# A helical minibinder against ribosomal protein uS15

The starting design is a 79-residue minibinder that sets three of its helices against a largely helical patch of the small ribosomal subunit protein uS15.

Target sequence: MAKMHSSGKGRSGSVKPYATAFPTWLTKSVDEIKSDVIQMGNKGVPAPDIGTRLRDEYGIGKASDVLGESITRFLQRNGVVPKIPHDLESLVHRANTLRSHLNIYRKDNSAKYRLILVSSRMYRVARYYKRKMRIPGNWKPKLVELNK

Starting design: SEEEMVMDILFAIEEDDEILEAMVKAHDAYVAGEPDEEASQAVKDFIMEEFGMSEEDAEEYFYFIMERMKEIAEEYDNQ

A model of the two together, with the target as the first chain:
Amino acid sequence: MAKMHSSGKGRSGSVKPYATAFPTWLTKSVDEIKSDVIQMGNKGVPAPDIGTRLRDEYGIGKASDVLGESITRFLQRNGVVPKIPHDLESLVHRANTLRSHLNIYRKDNSAKYRLILVSSRMYRVARYYKRKMRIPGNWKPKLVELNK
Amino acid sequence: SEEEMVMDILFAIEEDDEILEAMVKAHDAYVAGEPDEEASQAVKDFIMEEFGMSEEDAEEYFYFIMERMKEIAEEYDNQ
Repeated sequence: MAKMHSSGKGRSGSVKPYATAFPTWLTKSVDEIKSDVIQMGNKGVPAPDIGTRLRDEYGIGKASDVLGESITRFLQRNGVVPKIPHDLESLVHRANTLRSHLNIYRKDNSAKYRLILVSSRMYRVARYYKRKMRIPGNWKPKLVELNK
Repeated sequence: SEEEMVMDILFAIEEDDEILEAMVKAHDAYVAGEPDEEASQAVKDFIMEEFGMSEEDAEEYFYFIMERMKEIAEEYDNQ
């Protein structure tokens, strides 16, 4: 009696949702998962690494099943900016500082010329990094709006 | 090209606060028709030192810069 034949039910070809689809053991809602993805993107986690984390920590095999789109498109639609090289980031920051200053001190000609030159340099550096595939080809700086 | 050299000089000037102020002062005087010799010379001296130009070449590029700044200022004002 050491070997008993078990029932054949486990060997039938029928597919039960919980037997073949991973049971929903994840208690987080879709909205919580979306918020966590946005937070990871804001911390600079690359999209492939986010996908790996979704699989390993959340049990999600396909991010698009939860997000309704690729991780990259989801992050872009939600305003998450890719991390950029420090020299380009510094130029964007300097441009925004000058823009904020000129919104207050509209007649500061020195700052006006400096903003124009910093912006020209920023776009030149960005073009270089786009050619080297270090930033996305559709990257644009997030700039403070100038008052009219 | 001349345009690339003019922009390279302008980028170098932007990194030096004293020369940038001299350039702005020189340009304001240039546009007013009353050249500021001291400010203009400070900019020309910077060009000579940083780019290894003769005084004649630096003077030529100085006036290219004066015209380029006028174009830049007009572009900014018209946006």

The binder's first helix faces the target's Arg94, Arg114, Arg121 and Arg124, meeting them with acidic side chains and the ring of Phe11. Its second helix runs past the target's Arg114, Ser110 and Tyr113, while its fourth rests on the target's Lys112, Tyr113 and Ile116.

Every structure and outcome here comes from a computational model, with nothing measured in a lab. Each step changes the working design, meaning the best variant so far, and is judged against it.

## Around the arginines and Tyr113

The first step, Glu14→His, is expected to give a weaker binder. The binder's Glu14 forms salt bridges with target Arg94 and Arg114, makes a backbone hydrogen bond with Arg114, and lies against Leu117 and Val118. A mostly neutral histidine is probably a poor substitute between two positive charges.

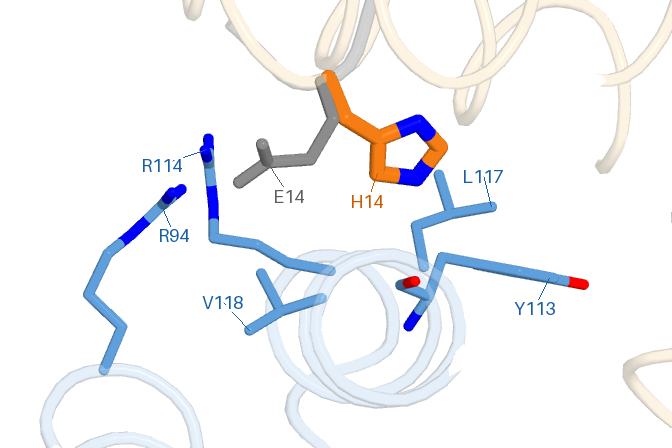
Glu14→His laid onto the earlier pose near target Arg94 and Arg114, with the old side chain gray, the new one orange and target residues blue. These views use one predicted model apiece and draw its polar contacts as dashes; some don't hold up in repeat predictions, and the text doesn't count them.

With His27→Phe, the modelled interface deteriorates sharply. The binder's histidine hydrogen-bonds to target Tyr113, which a phenyl ring cannot do. That suggests the polar contact matters, although the model cannot place the variant reliably.

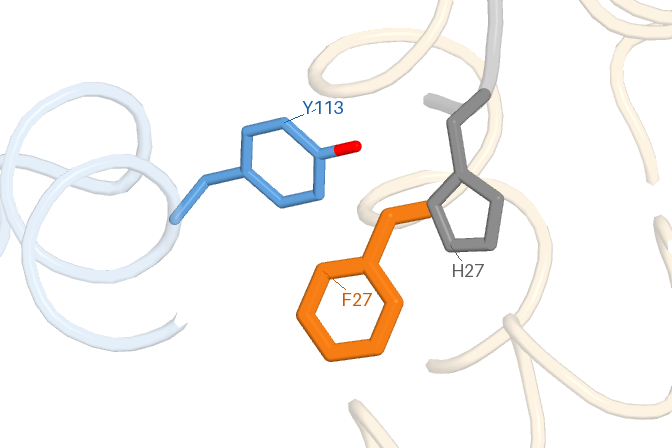
His27→Phe beside target Tyr113.

Tyr76→Gln is predicted to be very damaging. In the binder's fourth helix, Tyr76 rests against target Lys112 and Ile116. Glutamine is smaller and more polar, and presumably cannot cover those side chains as a ring does.

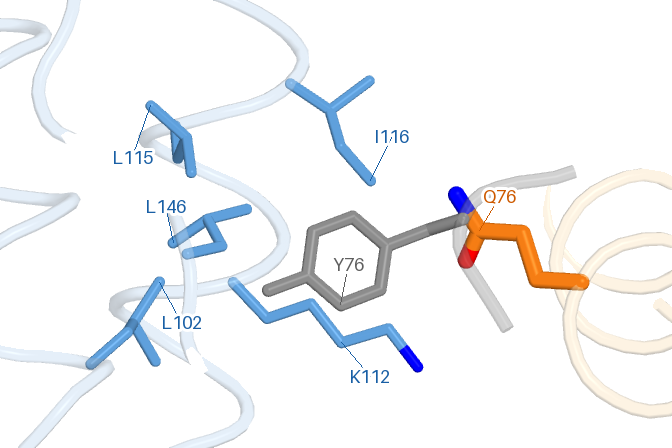
Tyr76→Gln laid onto the earlier pose, among target Lys112, Leu115 and Ile116.

Leu10→Trp + Asp17→Tyr + Met23→Trp makes the design far less likely to bind, by the model. Beforehand, binder Leu10 touches target Leu117, binder Met23 only grazes it, and binder Asp17 pairs with target Arg114. Crowding by the large rings and loss of the charge are both plausible causes, and this step cannot separate them.

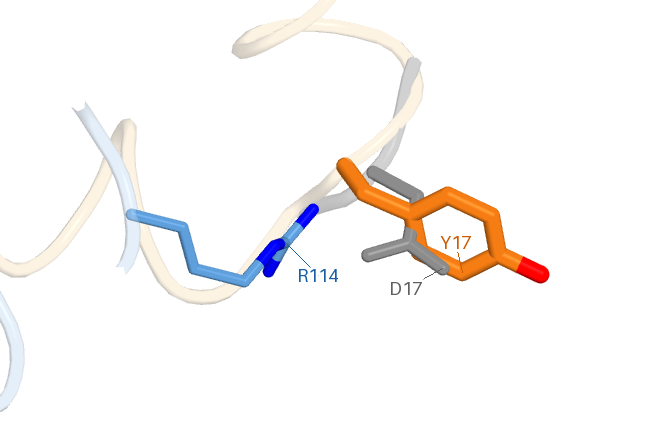
Asp17→Tyr laid onto the earlier pose, next to target Arg114.

Glu15→Asp is predicted to diminish binding. This first-helix glutamate forms a salt bridge with target Arg121. Aspartate carries the same charge on a chain one carbon shorter, so reach may be the problem.

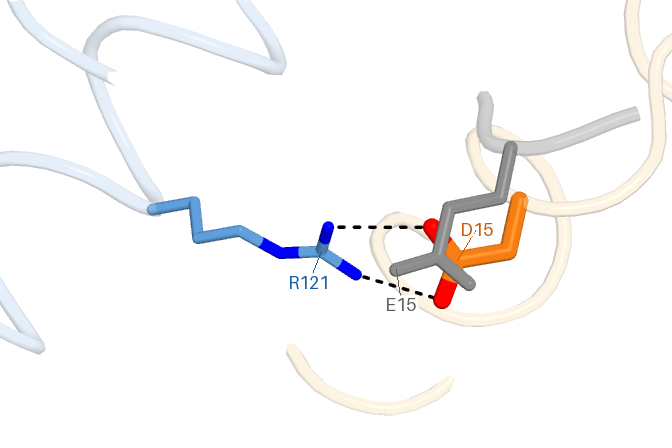
Glu15→Asp with target Arg121.

A much weaker binder is expected from Glu14→Lys + Asp17→Ala + Ile72→Met. The combination removes both acids that pair with target Arg114, puts a positive charge in place of one, and alters a side chain touching target Ile116. Charge repulsion is a reasonable suspect, though no single substitution can be blamed.

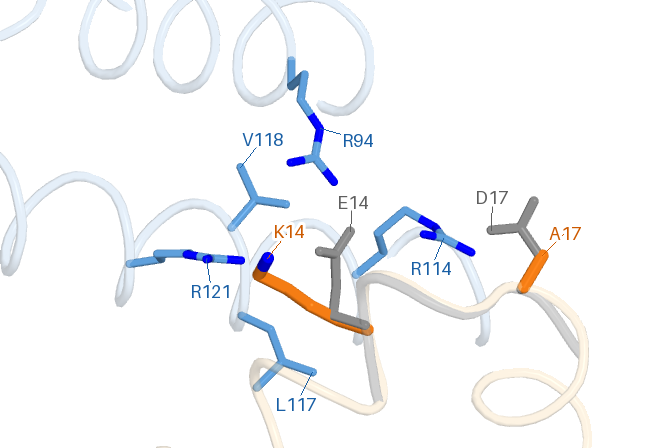
Glu14→Lys and Asp17→Ala laid onto the earlier pose, near target Arg94 and Arg114.

After Leu20→Ala, the modelled interface deteriorates badly. Leu20, in the binder's second helix, leans on target Arg114. Arginine has a hydrocarbon stem beneath its charged tip, and alanine is probably too small to support it.

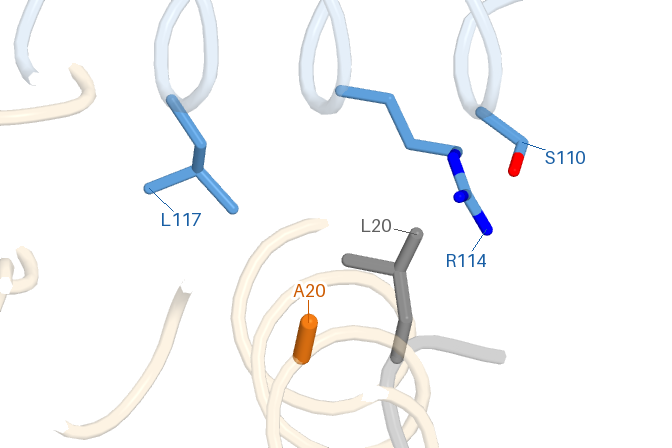
Leu20→Ala near target Ser110, Arg114 and Leu117.

Ala73→Leu is predicted to boost binding greatly. Where this fourth-helix alanine touches only Tyr113 on the target, leucine reaches Lys112 as well, apparently filling spare room.

Nearby contacts shift too. The binder's Glu75 meets target Ile116, its Tyr76 meets target Leu102, and its Gln79 gains a backbone hydrogen bond with target Lys148, while its Asp77 loses a salt bridge to target Lys112. Leu73 is carried forward, the first change to the working design.

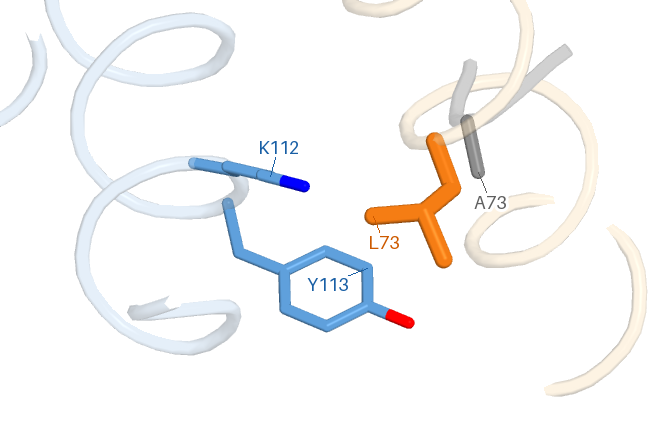
Ala73→Leu with target Lys112 and Tyr113.

## The first helix and the rim

With Phe11→Val, the design is much less likely to bind, by the model. The binder's ring spreads across target Leu117, Ser120, Arg121 and Arg124. A short, branched valine is unlikely to span that surface, and it is also less suited to a helix.

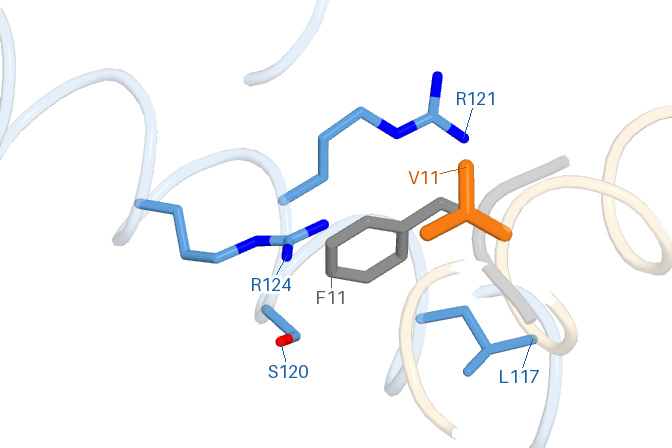
Phe11→Val facing target Leu117, Ser120, Arg121 and Arg124.

Val31→Asn is predicted to be damaging. Neither side chain makes lasting contact with the target from this spot in the second helix, and the binder's Phe11 and Glu15 even gain contacts with target Arg121. The contacts do not explain this result.

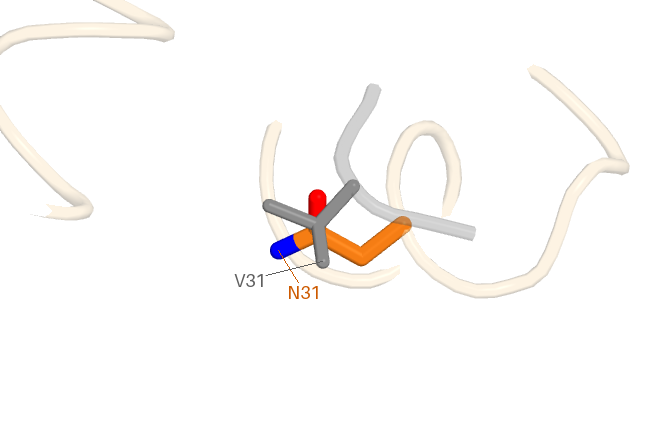
Val31→Asn, with no target residue close enough to be drawn.

Glu14→Asp is expected to make a far weaker binder. Aspartate keeps the salt bridge to target Arg94 and still touches Leu117, but it loses Val118 and every contact with Arg114. Charge alone seems insufficient here without the length to reach both arginines.

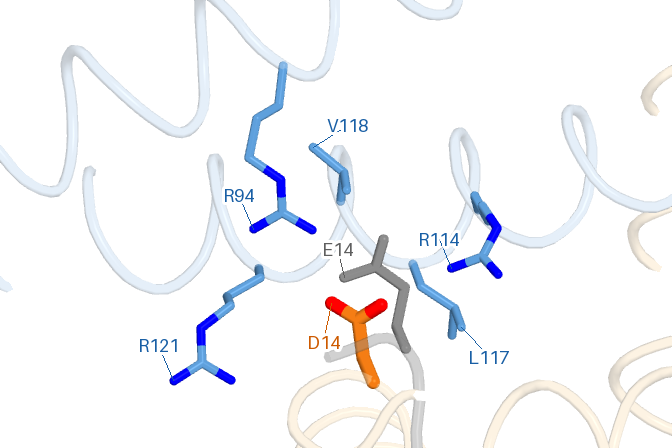
Glu14→Asp among target Arg94, Arg114, Leu117 and Val118.

## Across the central target helix

The modelled interface improves with Met23→Phe + Asp28→Leu + Tyr76→Phe. Binder positions 23 and 28 previously have no consistent target contact. Now both touch target Tyr113, and Leu28 also meets target Asn109. The binder's Phe76 stays against target Lys112, Leu115 and Ile116, trading Leu102 for Leu146.

Broader nonpolar coverage is a likely explanation, but the credit belongs to the group. All three substitutions enter the working design.

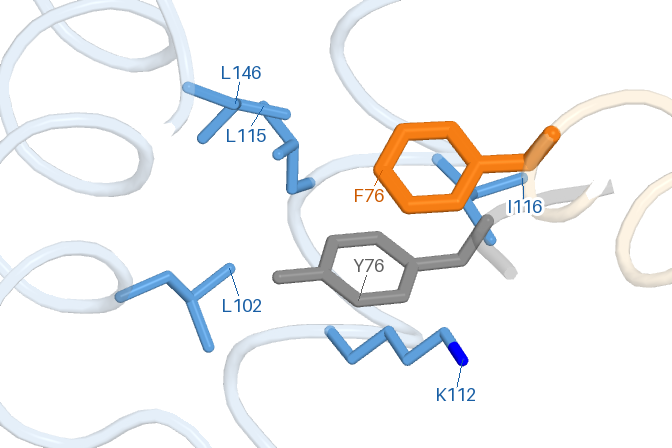
Tyr76→Phe among target Leu102, Lys112, Leu115, Ile116 and Leu146.

Asp8→Gln + Phe11→Arg + Leu28→Trp is predicted to diminish binding severely. It removes the acid paired with target Arg124, introduces a positive charge beside target Arg121 and Arg124, and enlarges the side chain against target Asn109 and Tyr113. Any of these could contribute, and the model offers no dependable pose to inspect.

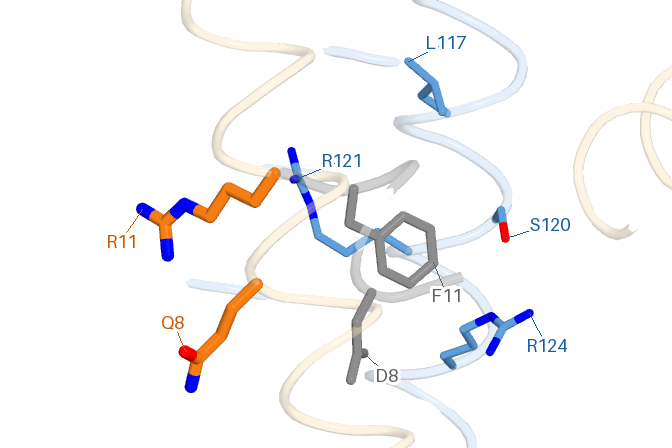
Phe11→Arg and Asp8→Gln near target Ser120, Arg121 and Arg124.

Glu14→Ile leaves the design less likely to bind, by the model. Isoleucine still contacts target Arg114 and Leu117 and retains the backbone hydrogen bond, but it cannot form salt bridges. The binder's Glu15 picks up target Arg94, while its Asp8 and Phe11 lose target Arg124. That rearrangement apparently does not compensate for the missing acid.

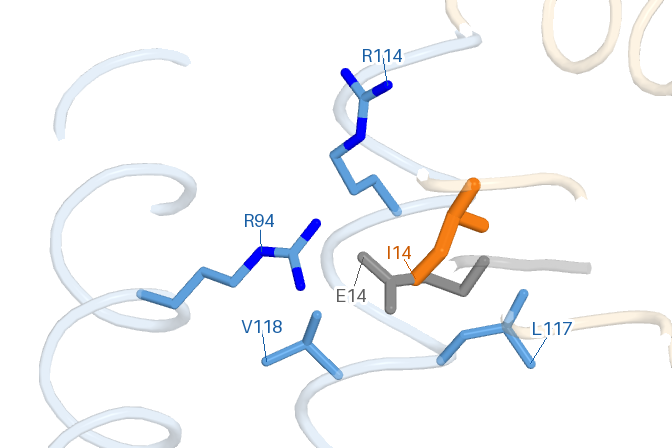
Glu14→Ile with target Arg94, Arg114, Leu117 and Val118.

Met69→Arg is predicted to be highly damaging. From the fourth helix, methionine nestles against target Tyr113, Ile116 and Leu117, whereas arginine only brushes Tyr113 and Ile116. This hydrophobic patch probably has no good place for a charge.

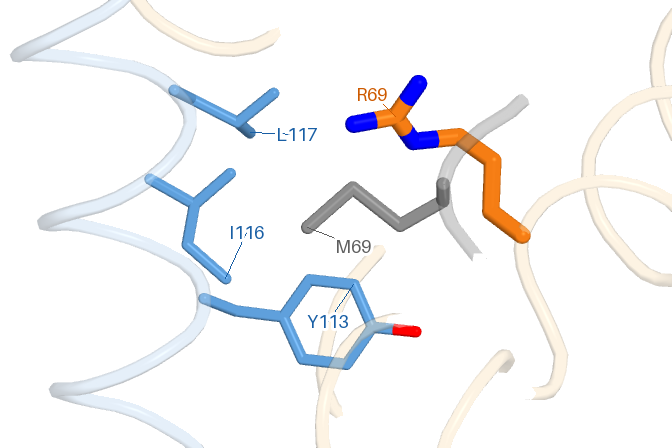
Met69→Arg facing target Tyr113, Ile116 and Leu117.

Glu21→Asn is predicted to be tolerated, with essentially no change. The second-helix glutamate only skims target Ser110 in the working design, and asparagine hydrogen-bonds to it. The bond brings no evident benefit, so Glu21 stays.

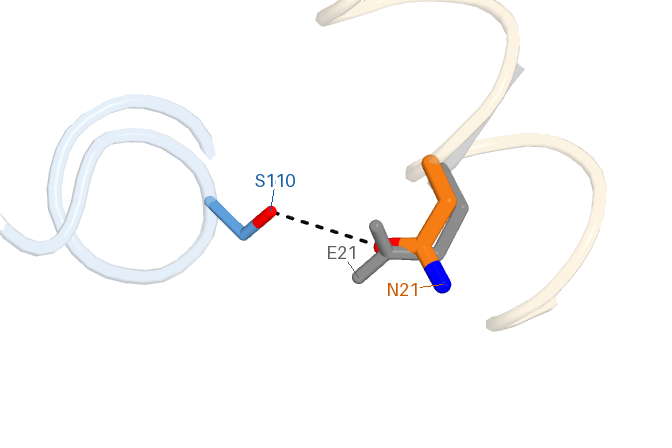
Glu21→Asn beside target Ser110.

Ile72→Leu is expected to give a stronger binder. Both side chains sit against target Ile116, so the contacts do not reveal why. Leucine may fit more comfortably, or its greater preference for helices may steady the binder's fourth helix. Leu72 joins the working design.

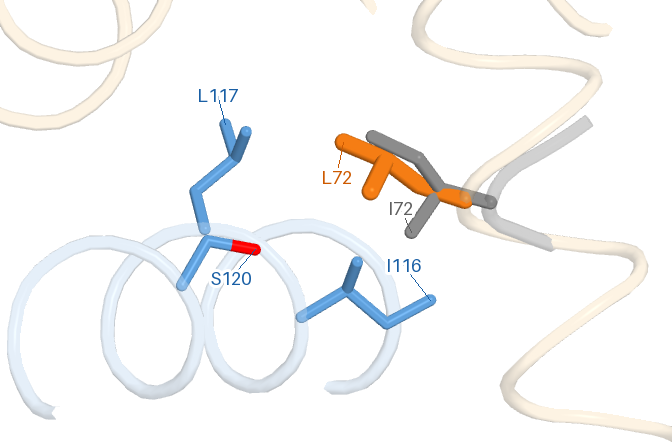
Ile72→Leu near target Ile116, Leu117 and Ser120.

With Phe23→Tyr + Met69→Glu + Asp77→Glu, the modelled interface deteriorates steeply. In the working design, binder Phe23 touches target Tyr113, binder Met69 covers the hydrophobic patch, and binder Asp77 again pairs with target Lys112. A penalty for charge at position 69 would agree with Met69→Arg, though the other substitutions may share responsibility.

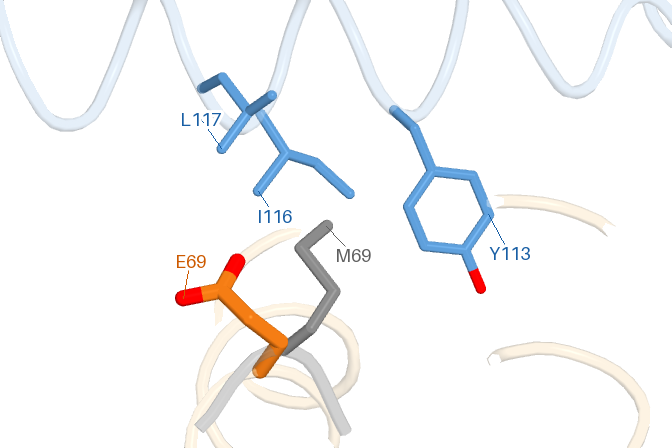
Met69→Glu facing target Tyr113, Ile116 and Leu117.

Glu14→Gln is predicted to diminish binding. Glutamine has nearly the shape of glutamate, and it still hydrogen-bonds with target Arg114 and touches Leu117 and Val118. Both salt bridges are gone, however, which suggests that the charge itself contributes.

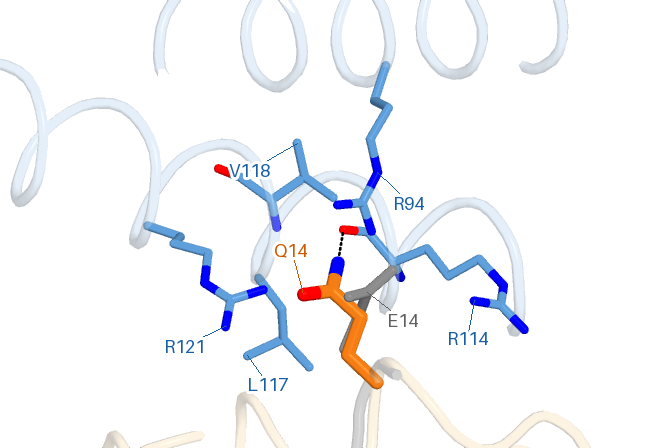
Glu14→Gln among target Arg94, Arg114, Leu117 and Val118.

## The whole interface

The best design overall carries Met23→Phe + Asp28→Leu + Ile72→Leu + Ala73→Leu + Tyr76→Phe. It is expected to be a much stronger binder than the start, and the model is confident about its interface.

Its sequence: SEEEMVMDILFAIEEDDEILEAFVKAHLAYVAGEPDEEASQAVKDFIMEEFGMSEEDAEEYFYFIMERMKELLEEFDNQ

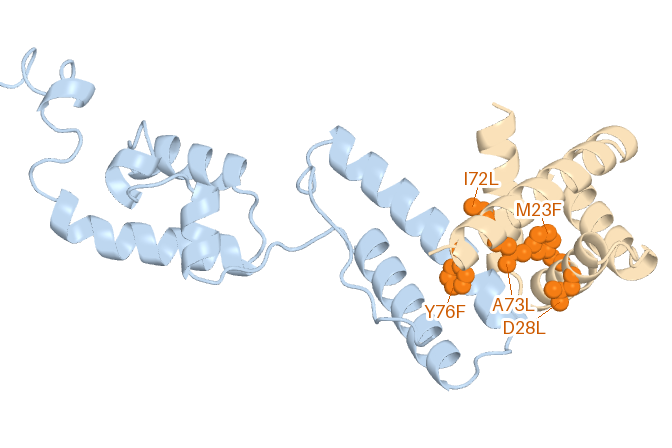
The final complex, with the target pale blue, the binder pale orange and side chains that differ from the start as orange spheres.

Along the target's arginines, the predictions favor acids with enough reach. Glutamate at binder position 14 outperforms every replacement tried, and position 15 also prefers it to aspartate. The binder's Asp8 and Asp17 add salt bridges, though neither is tested alone. The same arginines appear to want sizeable nonpolar neighbors, supplied by binder Phe11 and Leu20.

Around target Lys112, Tyr113 and Ile116, the predictions favor hydrophobic coverage from the binder: leucine at 73 above all, leucine at 72, methionine at 69 and an aromatic ring at 76. The binder's Phe23 and Leu28 are supported only as a set with Phe76, and its His27 is worth keeping as a polar partner for target Tyr113.

The predictions argue against shortening or neutralizing the binder's Glu14, shrinking its side chains at 11, 20 or 76, and placing a charge at 69. Positive residues opposite the target's arginines also look unfavorable, although that evidence comes only from combined substitutions.